Substitutions in a nanobody against a Microcystis aeruginosa antitoxin protein

Target sequence: MRLNHQVLGLSVNEELVYPAWQFIDGKVLSVLDQVLAVLKEDGAWTQMLFLLTGDIRLEGATPLEKLQKGEIEPVVLAAKCYGSHM

Starting nanobody (VHH) sequence: QVQLVESGGGPVEAGGSLRLSCAASGRISSSDFMAWFRQAPGKEREFLSVLLWSSGATSIADSVKGRFTMSRDPAKITVYLQMNGLKPEDTAVYYCAAFDIGSNLYSGRSFTVDDWGQGTQVTVSS

Predicted structure:
Amino acid sequence: MRLNHQVLGLSVNEELVYPAWQFIDGKVLSVLDQVLAVLKEDGAWTQMLFLLTGDIRLEGATPLEKLQKGEIEPVVLAAKCYGSHM
Amino acid sequence: QVQLVESGGGPVEAGGSLRLSCAASGRISSSDFMAWFRQAPGKEREFLSVLLWSSGATSIADSVKGRFTMSRDPAKITVYLQMNGLKPEDTAVYYCAAFDIGSNLYSGRSFTVDDWGQGTQVTVSS
């Protein structure tokens, strides 16, 4: 299963865990896979940091907050800028 | 609710070592993670290491693997970041964070700059 394209899986040594906030009503947060695909060259913990950190490109909101409100395009654009910084 | 206090930063010469501490107050559950991040001026915050509280298992970012090691003292509810072979490029504010991703299917801890505290400054001179 390709977890880094559909859901965020965090690995610590040999233990793989999935942050609960990526699920709403038992379903993966809509379009999360698009954001993860943009950041695919970054490690999973860096992807988590992006999602949970307030971003000036999002008026100080976190990418996760925007995705939870269905505001997808601004997050994808912020992710593209974040990835190019690396 | 957990509060985190970072300490142990300061000036150090290139090639030197520092040990950072992050003491947690309040409860840490077996599904909690504790992590170290850093932010250099003008850069995005960078992941360094993470520790799973239940087992003490760790992961270290490739950029610092072999130089940085994370550990814990369960009795003091404290995690450490041992930094060896320090370089000027390691100059940054270092932050710890705690989060729980396994206790509630539809929620997890989030952290922002405000949730990370003030951090501890590490300055590596050449």
């Amino acid at each position: 299963m390709r977890l880094n394209h559909q859901v965020l899986g965090l690995s610590v040594n040999e233990e793989l865990v999935y942050p609960a906030w990526q699920f709403i009503d038992g379903k993966v947060l809509s379009v999360l896979d698009q954001v993860l695909a943009v950041l695919k060259e970054d490690g999973a913990w860096t992807q988590m940091l992006f999602l949970l950190t307030g971003d000036i490109r999002l008026e100080g909101a976190t990418p996760l907050e925007k995705l939870q409100k269905g505001e997808i395009e601004p997050v994808v654009l912020a992710a593209k800028c974040y990835g190019s910084h690396m | 609710q957990v509060q985190l206090v970072e300490s142990g930063g300061g000036p150090v010469e290139a090639g030197g070592s520092l040990r950072l501490s992050c003491a947690a107050s309040g409860r840490i559950s077996s599904s909690d993670f504790m992590a170290w991040f850093r932010q250099a001026p003008g850069k995005e915050r960078e992941f360094l290491s993470v520790l799973l509280w239940s087992s003490g298992a760790t992961s270290i970012a490739d950029s610092v693997k072999g130089r940085f090691t994370m550990s814990r003292d369960p009795a003091k509810i404290t995690v450490y970041l041992q930094m060896n072979g320090l370089k000027p490029e390691d100059t940054a504010v270092y932050y710890c964070a705690a989060f729980d991703i396994g206790s509630n299917l539809y929620s997890g801890r989030s952290f922002t700059v405000d949730d990370w505290g003030q951090g501890t400054q590490v300055t590596v001179s050449s």

The target is an antitoxin Xre/MbcA/ParS-like toxin-binding domain-containing protein from Microcystis aeruginosa, or possibly one domain of it. Its helical residues Trp45, Met48, Leu49 and Leu52 form a hydrophobic patch, initially covered by binder Phe33, Phe37, Arg45, Phe47, Val50, Phe99, Phe111 and Trp116. Phe33 also reaches target strand residues Val12 and Val17, binder Ile101 meets target Pro19 and Ala20, and binder Glu44 forms a salt bridge with target Arg57. Numbering is sequential along each chain and follows no antibody scheme.

Every structure and binding effect here is a computational prediction, not a measurement. Each round makes substitutions in the reference, meaning the best binder so far, and they carry forward only where stated.

1. Problem: Binder Val50, in CDR2, rests against target Trp45. Does Val50Phe impair binding? Solution: Yes, predicted binding is impaired. No reliable pose emerges, so the new contacts are unknown; a phenyl ring may be too large beside the tryptophan.

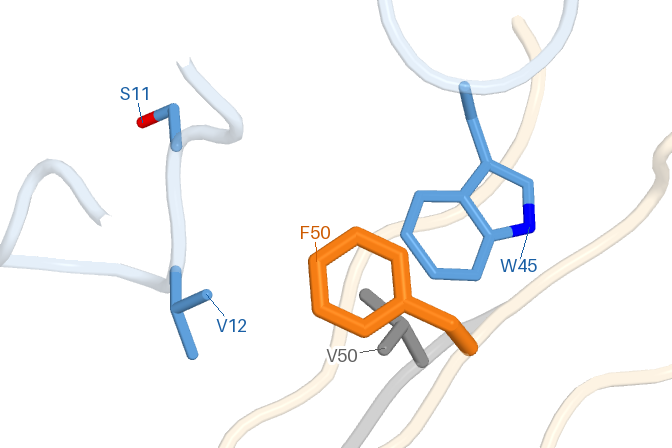
Val50Phe with target Ser11, Val12 and Trp45; close-ups show the old side chain gray, the new one orange and target residues blue. Each close-up shows one of several predicted models, with close polar atoms joined by dashes; a bond that most other predictions lack is treated as absent in the text.

2. Problem: Binder Phe99 lies against target Trp45 and Met48, while Thr58 grazes target Val12 and Asn13, and Tyr106 grazes target Ala20. True or false: relative to the reference, Thr58Lys, Phe99Leu and Tyr106Arg together would favor binding. Solution: False; they are predicted to disfavor it. The binder cannot be placed with confidence. Losing two rings or adding two positive charges could be responsible.

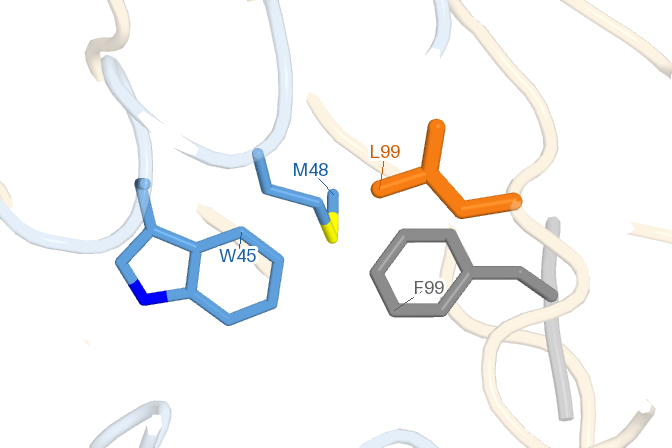
Phe99Leu with target Trp45 and Met48.

3. Problem: Tighter or looser binding after Val50Ile, at the valine touching target Trp45? Solution: Looser, by prediction. There is no dependable pose to inspect, but with both larger residues doing worse, space here seems limited.

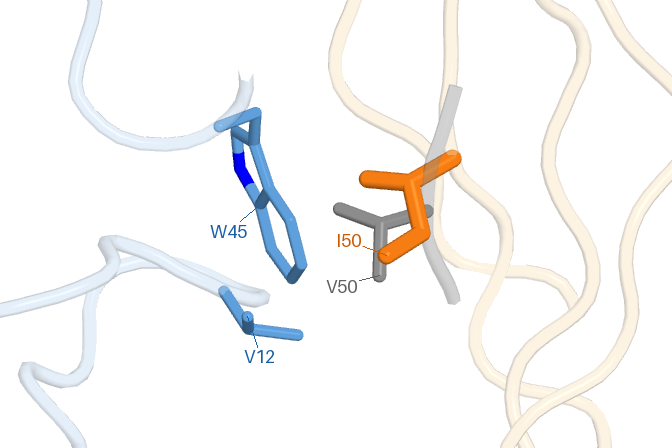
Val50Ile with target Val12 and Trp45.

4. Problem: Binder Phe33, in CDR1, contacts target Val12, Val17 and Trp45; Val50 shares that tryptophan, and Phe111 meets target Leu52. Do Phe33Trp, Val50Phe and Phe111Trp impair binding? Solution: Yes, computed binding is impaired. The pose is uncertain. Three enlargements may crowd the interface, and Val50Phe is already unfavorable alone.

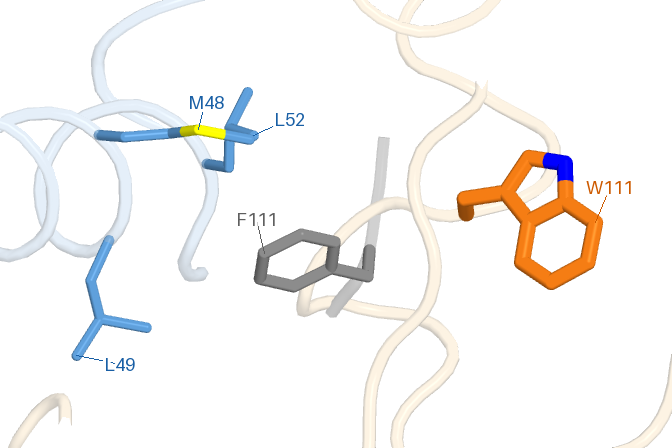
Phe111Trp, laid onto the earlier pose, with target Met48, Leu49 and Leu52.

5. Problem: Binder Gly108, in CDR3, brushes target Trp21. True or false: Gly108Ser would favor binding. Solution: False; predicted binding is essentially unaffected, and the reference stands. Serine only skims target Leu64, Glu65 and Gln68, probably too lightly to matter.

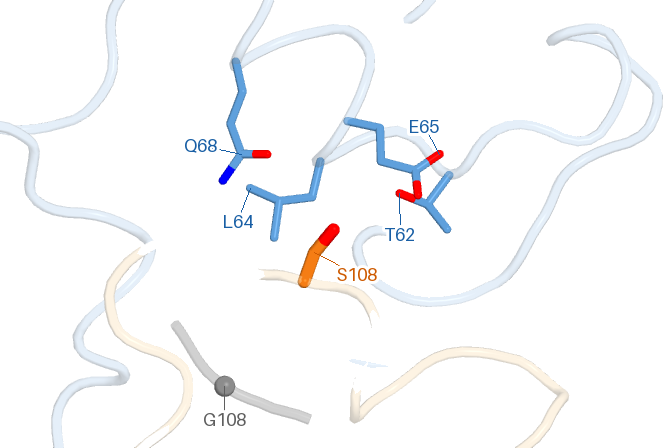
Gly108Ser with target Thr62, Leu64, Glu65 and Gln68, the old binder laid onto the new pose.

6. Problem: Binder Phe33 contacts target Val12, Val17 and Trp45, while Phe111 presses on target Leu52 and Ser110 grazes it. Tighter or looser after Phe33Tyr, Ser110Gly and Phe111Leu? Solution: Much tighter in the prediction, and this becomes the reference. The pose shifts. Tyr33 keeps target Val12 and Trp45, Gly110 skims target Leu52 and Thr62, and Leu111 both packs against target Leu52 and forms a backbone hydrogen bond with it. Binder Asn104 and Leu105 gain hydrogen bonds to target Trp21 and Ala20 respectively, and binder Tyr106 settles against that alanine. CDR3 seems better seated, though this round cannot apportion the credit.

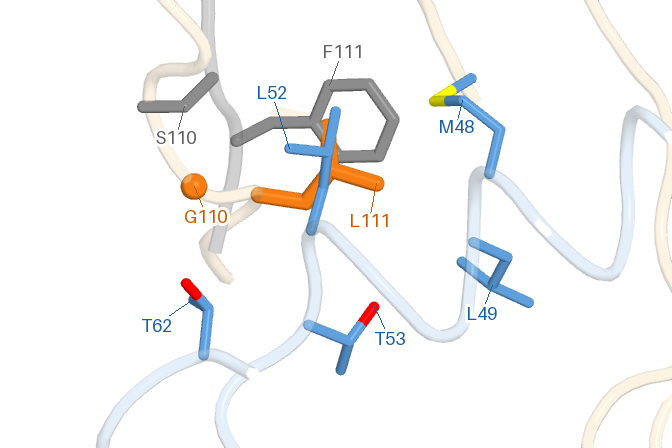
Phe111Leu and Ser110Gly with target Met48, Leu49, Leu52, Thr53 and Thr62.

7. Problem: Binder Leu105 touches target Leu10 and shares a backbone hydrogen bond with target Ala20. Does Leu105Val impair binding? Solution: Yes, predicted binding is severely impaired. Valine makes no lasting contact, and the binder moves, losing hydrogen bonds to target Asn13 and Trp21 while gaining other contacts. A shorter, beta-branched side chain may lack the necessary reach.

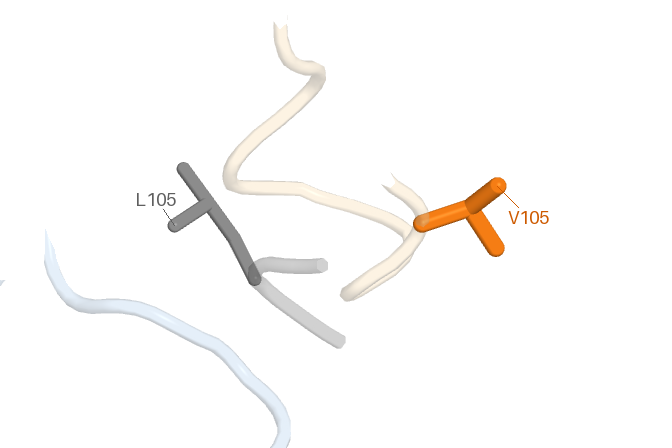
Leu105Val, the old binder laid onto the new pose, with no target residue near enough to draw.

8. Problem: Binder Leu111 holds target Leu52 through packing and a backbone hydrogen bond. True or false: Leu111Trp would favor binding. Solution: False; it is predicted to disfavor binding strongly. Tryptophan only brushes target Met48 and Leu52, and the shifted binder loses its hydrogen bonds to target Leu52, Ala20 and Trp21. The bulky indole probably unseats CDR3.

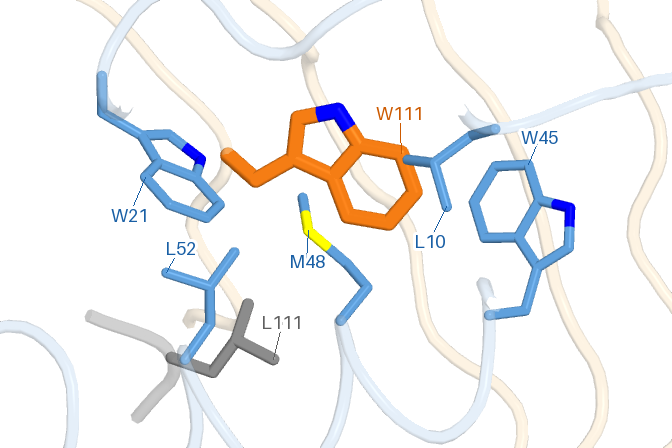
Leu111Trp with target Leu10, Trp21, Trp45, Met48 and Leu52, the old binder laid onto the new pose.

9. Problem: Binder Ser107 grazes target Trp21, Gly110 skims target Leu52 and Thr62, and Leu111 holds target Leu52. Tighter or looser after Ser107Ile, Gly110Asn and Leu111Lys? Solution: Far looser, as modelled. In an altered pose Ile107 reaches target Leu52, but Asn110 has no stable partner and Lys111 merely brushes target Gly60. Charge may suit the hydrophobic patch poorly, or the loop may need glycine's flexibility.

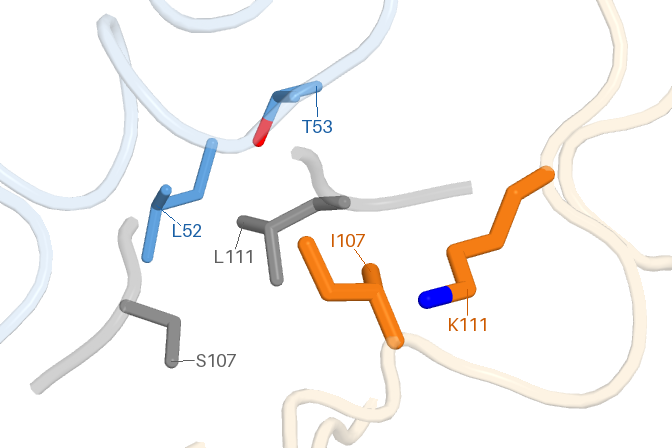
Leu111Lys and Ser107Ile with target Leu52 and Thr53, the old binder laid onto the new pose.

10. Problem: Does Leu111Phe, which restores the starting residue opposite target Leu52, impair binding? Solution: Yes, computed binding falls sharply. Phenylalanine lies against target Met48 and Leu52, but the pose changes and hydrogen bonds to target Leu52, Ala20 and Trp21 disappear. This single reversal indicates that the design from round 6 depends on leucine, probably because its shape lets the backbones meet.

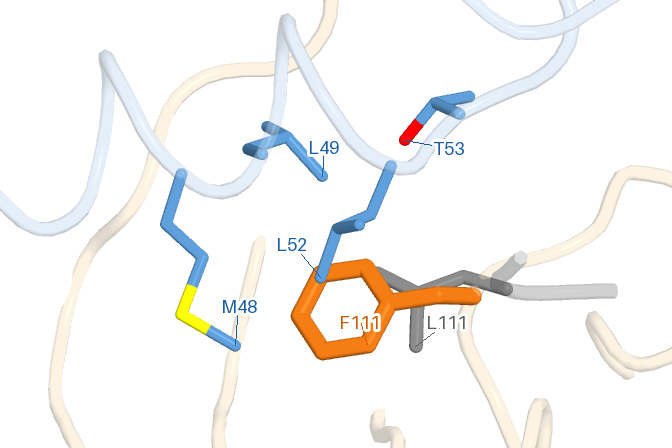
Leu111Phe with target Met48, Leu49, Leu52 and Thr53.

11. Problem: Binder Asn104 hydrogen-bonds through its backbone to target Trp21. True or false: Asn104Ile would favor binding. Solution: True, by prediction, and the variant becomes the reference. Isoleucine keeps that bond and adds packing against target Trp45, Met48 and Leu52. Binder Leu105 gains target Val17 and Pro19, although binder Tyr106 loosens its hold on target Ala20 and Trp21. A nonpolar side chain likely suits this patch better than an amide, which is costly to strip of water.

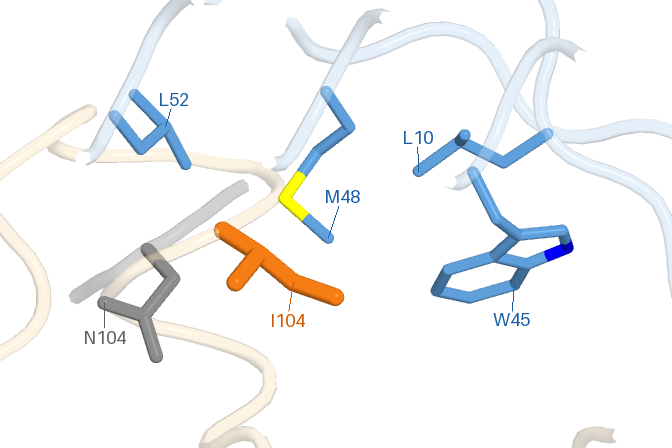
Asn104Ile with target Leu10, Trp45, Met48 and Leu52.

12. Problem: Binder Tyr33 contacts target Val12 and Trp45, the binder's own Leu52 grazes target Val12, and Leu111 holds target Leu52. Tighter or looser after Tyr33Trp, Leu52Met and Leu111Met? Solution: Much looser in the prediction. Trp33 adds target Val17 and Met52 rests on target Val12, but Met111 keeps only the backbone bond. Binder Phe99 loses target Met48, and Ile104 loses target Trp45. Gains on the strands apparently fail to repay losses on the helix.

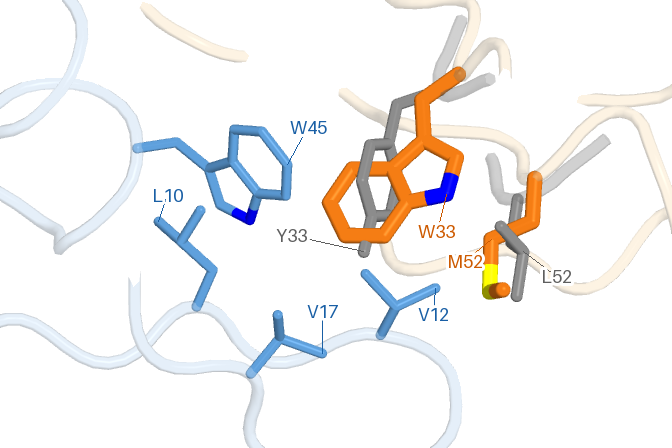
Tyr33Trp and binder Leu52Met with target Leu10, Val12, Val17 and Trp45.

13. Problem: Binder Ser59 hydrogen-bonds to the backbone of target Asn13, Phe99 contacts target Met48, and Leu111 holds target Leu52. Do Ser59Thr, Phe99Val and Leu111Ala impair binding? Solution: Yes, modelled binding is greatly impaired. The pose shifts, and although Thr59 adds a hydrogen bond to target Ser11, Val99 and Ala111 scarcely reach the helix. The smaller side chains probably leave it poorly covered.

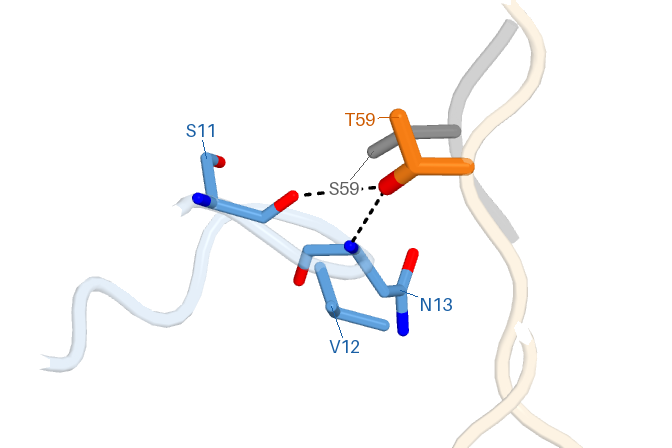
Ser59Thr with target Ser11, Val12 and Asn13.

14. Problem: Binder Ile104 contacts target Trp21, Trp45, Met48 and Leu52; Leu105 meets target Val17, Pro19 and Ala20; Leu111 holds target Leu52. True or false: Ile104Gly, Leu105Gly and Leu111Phe would favor binding. Solution: False; they are expected to disfavor it heavily. The binder moves, leaving only faint contacts at all three positions. Glycines remove nonpolar surface and may slacken the loop, but Leu111Phe is damaging even alone.

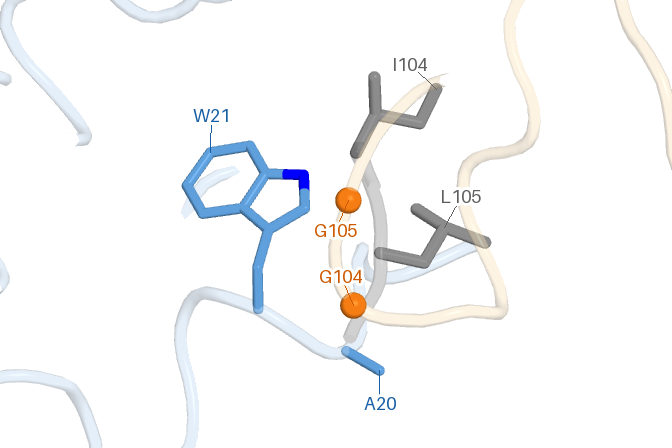
Ile104Gly and Leu105Gly with target Ala20 and Trp21, the old binder laid onto the new pose.

15. Problem: Binder Ser107 lightly touches target Trp21, Gly110 skims target Leu52 and Thr62, and Leu111 grips target Leu52. Tighter or looser after Ser107Gly, Gly110Ser and Leu111Glu? Solution: Far looser, as computed. Gly107 and Ser110 make glancing contacts, Glu111 makes none that persist, and binder Ile104 and Leu105 lose packing. A carboxylate is plausibly a poor partner for the hydrophobic patch, though its effect is not isolated.

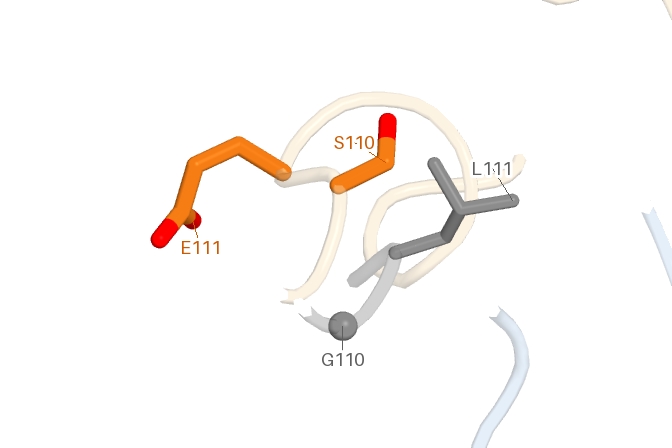
Gly110Ser and Leu111Glu, the old binder laid onto the new pose, with no target residue near enough to draw.

16. Problem: Binder Ser103 just reaches target Trp21. Does Ser103Asn impair binding? Solution: No, it improves predicted binding and joins the reference. Asparagine touches the same tryptophan just as lightly, so the contacts do not explain the gain.

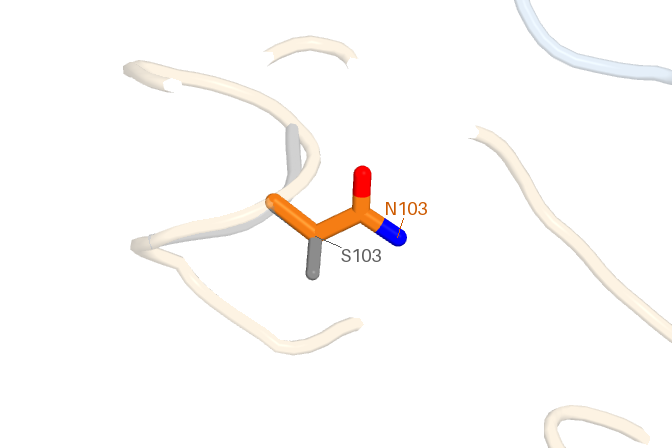
Ser103Asn, with no target residue near enough to draw.

17. Problem: Binder Leu105 now lies against target Val17 and Pro19, with its backbone bonded to target Ala20. True or false: relative to this reference, Leu105Val would favor binding. Solution: False; it is predicted to disfavor binding greatly. Valine keeps target Val17 and the bond but loses target Pro19. As in round 7, leucine's length seems to matter.

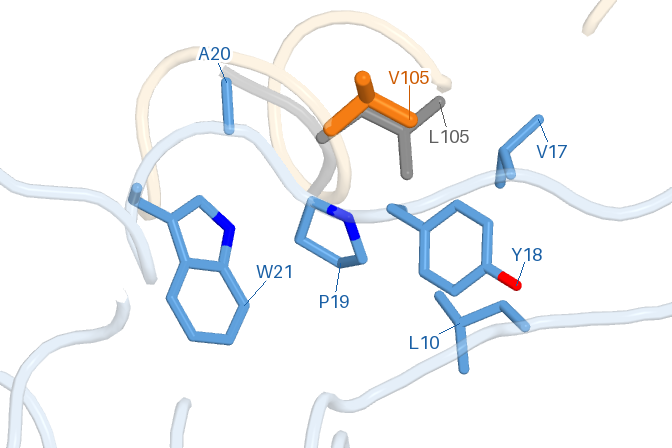
Leu105Val with target Leu10, Val17, Tyr18, Pro19, Ala20 and Trp21.

18. Problem: Binder Tyr106 grazes target Ala20 and Trp21. Tighter or looser after Tyr106Thr? Solution: Much looser, by prediction. Threonine gains a backbone hydrogen bond with target Trp21, but bonds from binder Phe47 to target Thr46 and binder Thr58 to target Asn13 vanish. Tyrosine may support the interface indirectly by shaping CDR3.

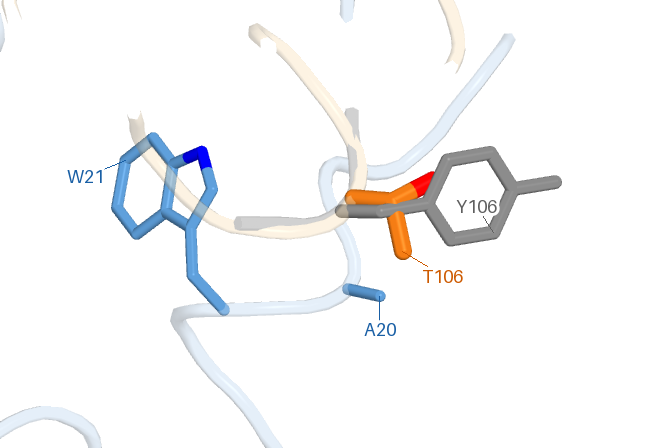
Tyr106Thr with target Ala20 and Trp21.

19. Problem: Binder Tyr33 contacts target Val12 and Trp45. In this reference Ile104 rests on target Met48 and bonds to target Trp21, which binder Ser107 grazes. Do Tyr33Phe, Ile104Phe and Ser107Leu impair binding? Solution: Yes, predicted binding is badly impaired. Positions 33 and 107 keep their partners and Phe104 adds target Trp45 and Leu52, but binder Val50, Phe99 and Leu105 lose target Val12, Met48 and Val17 respectively. The new ring may displace its neighbors, although the other substitutions could contribute.

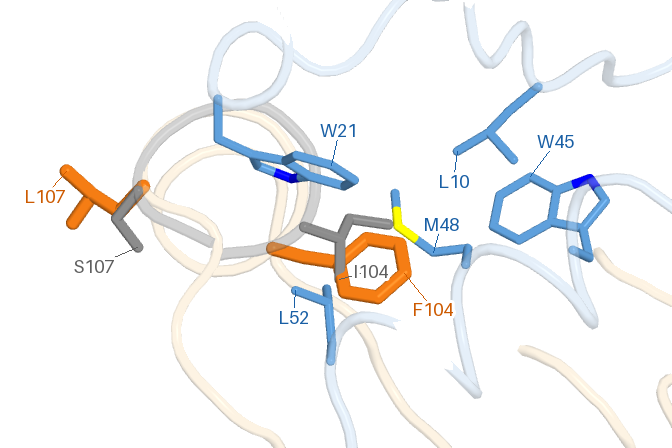
Ile104Phe and Ser107Leu with target Leu10, Trp21, Trp45, Met48 and Leu52.

The best design is the reference from round 16, predicted to bind far better than the start and modelled with a confident interface. It carries Phe33Tyr, Ser103Asn, Asn104Ile, Ser110Gly and Phe111Leu.

Final sequence: QVQLVESGGGPVEAGGSLRLSCAASGRISSSDYMAWFRQAPGKEREFLSVLLWSSGATSIADSVKGRFTMSRDPAKITVYLQMNGLKPEDTAVYYCAAFDIGNILYSGRGLTVDDWGQGTQVTVSS

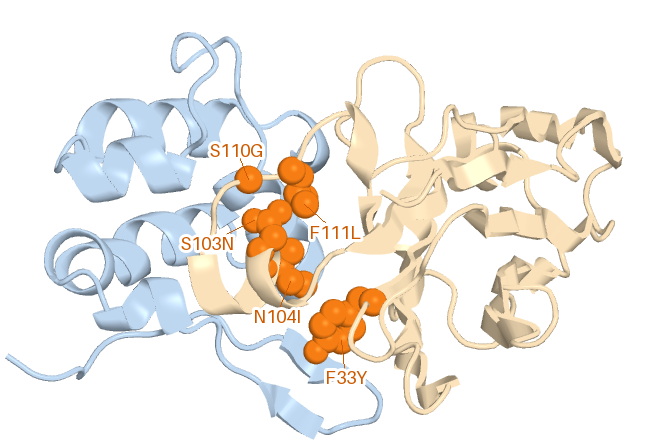
The final complex, with the target pale blue, the binder pale orange and side chains that differ from the start as orange spheres.

Against this target, the predictions favor a CDR3 that combines well-fitted aliphatic side chains with backbone hydrogen bonds. The clearest preferences are binder Leu111 against target Leu52, binder Ile104 against target Met48 and Trp21, and binder Leu105 against target Val17, Pro19 and Ala20. They also favor Asn103 and Tyr106 in the binder, despite their light contacts.

Around this core, the favored design places aromatic Tyr33 and compact Val50 on target Val12 and Trp45, and Phe99 on target Met48, while binder Thr58 and Ser59 hydrogen-bond to target Asn13. Of these, only position 50 is tested alone, and the contribution of Gly110 is likewise unresolved. The unaltered framework supplies Phe37 and Trp116 against target Leu49, Phe47 against target Trp45, and acidic Glu44 opposite target Arg57.

The predictions argue against enlarging binder position 50, shortening 105, putting threonine at 106 or putting an aromatic ring at 111. Charged residues, alanine and methionine at 111 also fare poorly, though only in combinations. A new contact seems to be worth little when it costs the packing and backbone bonds already in place.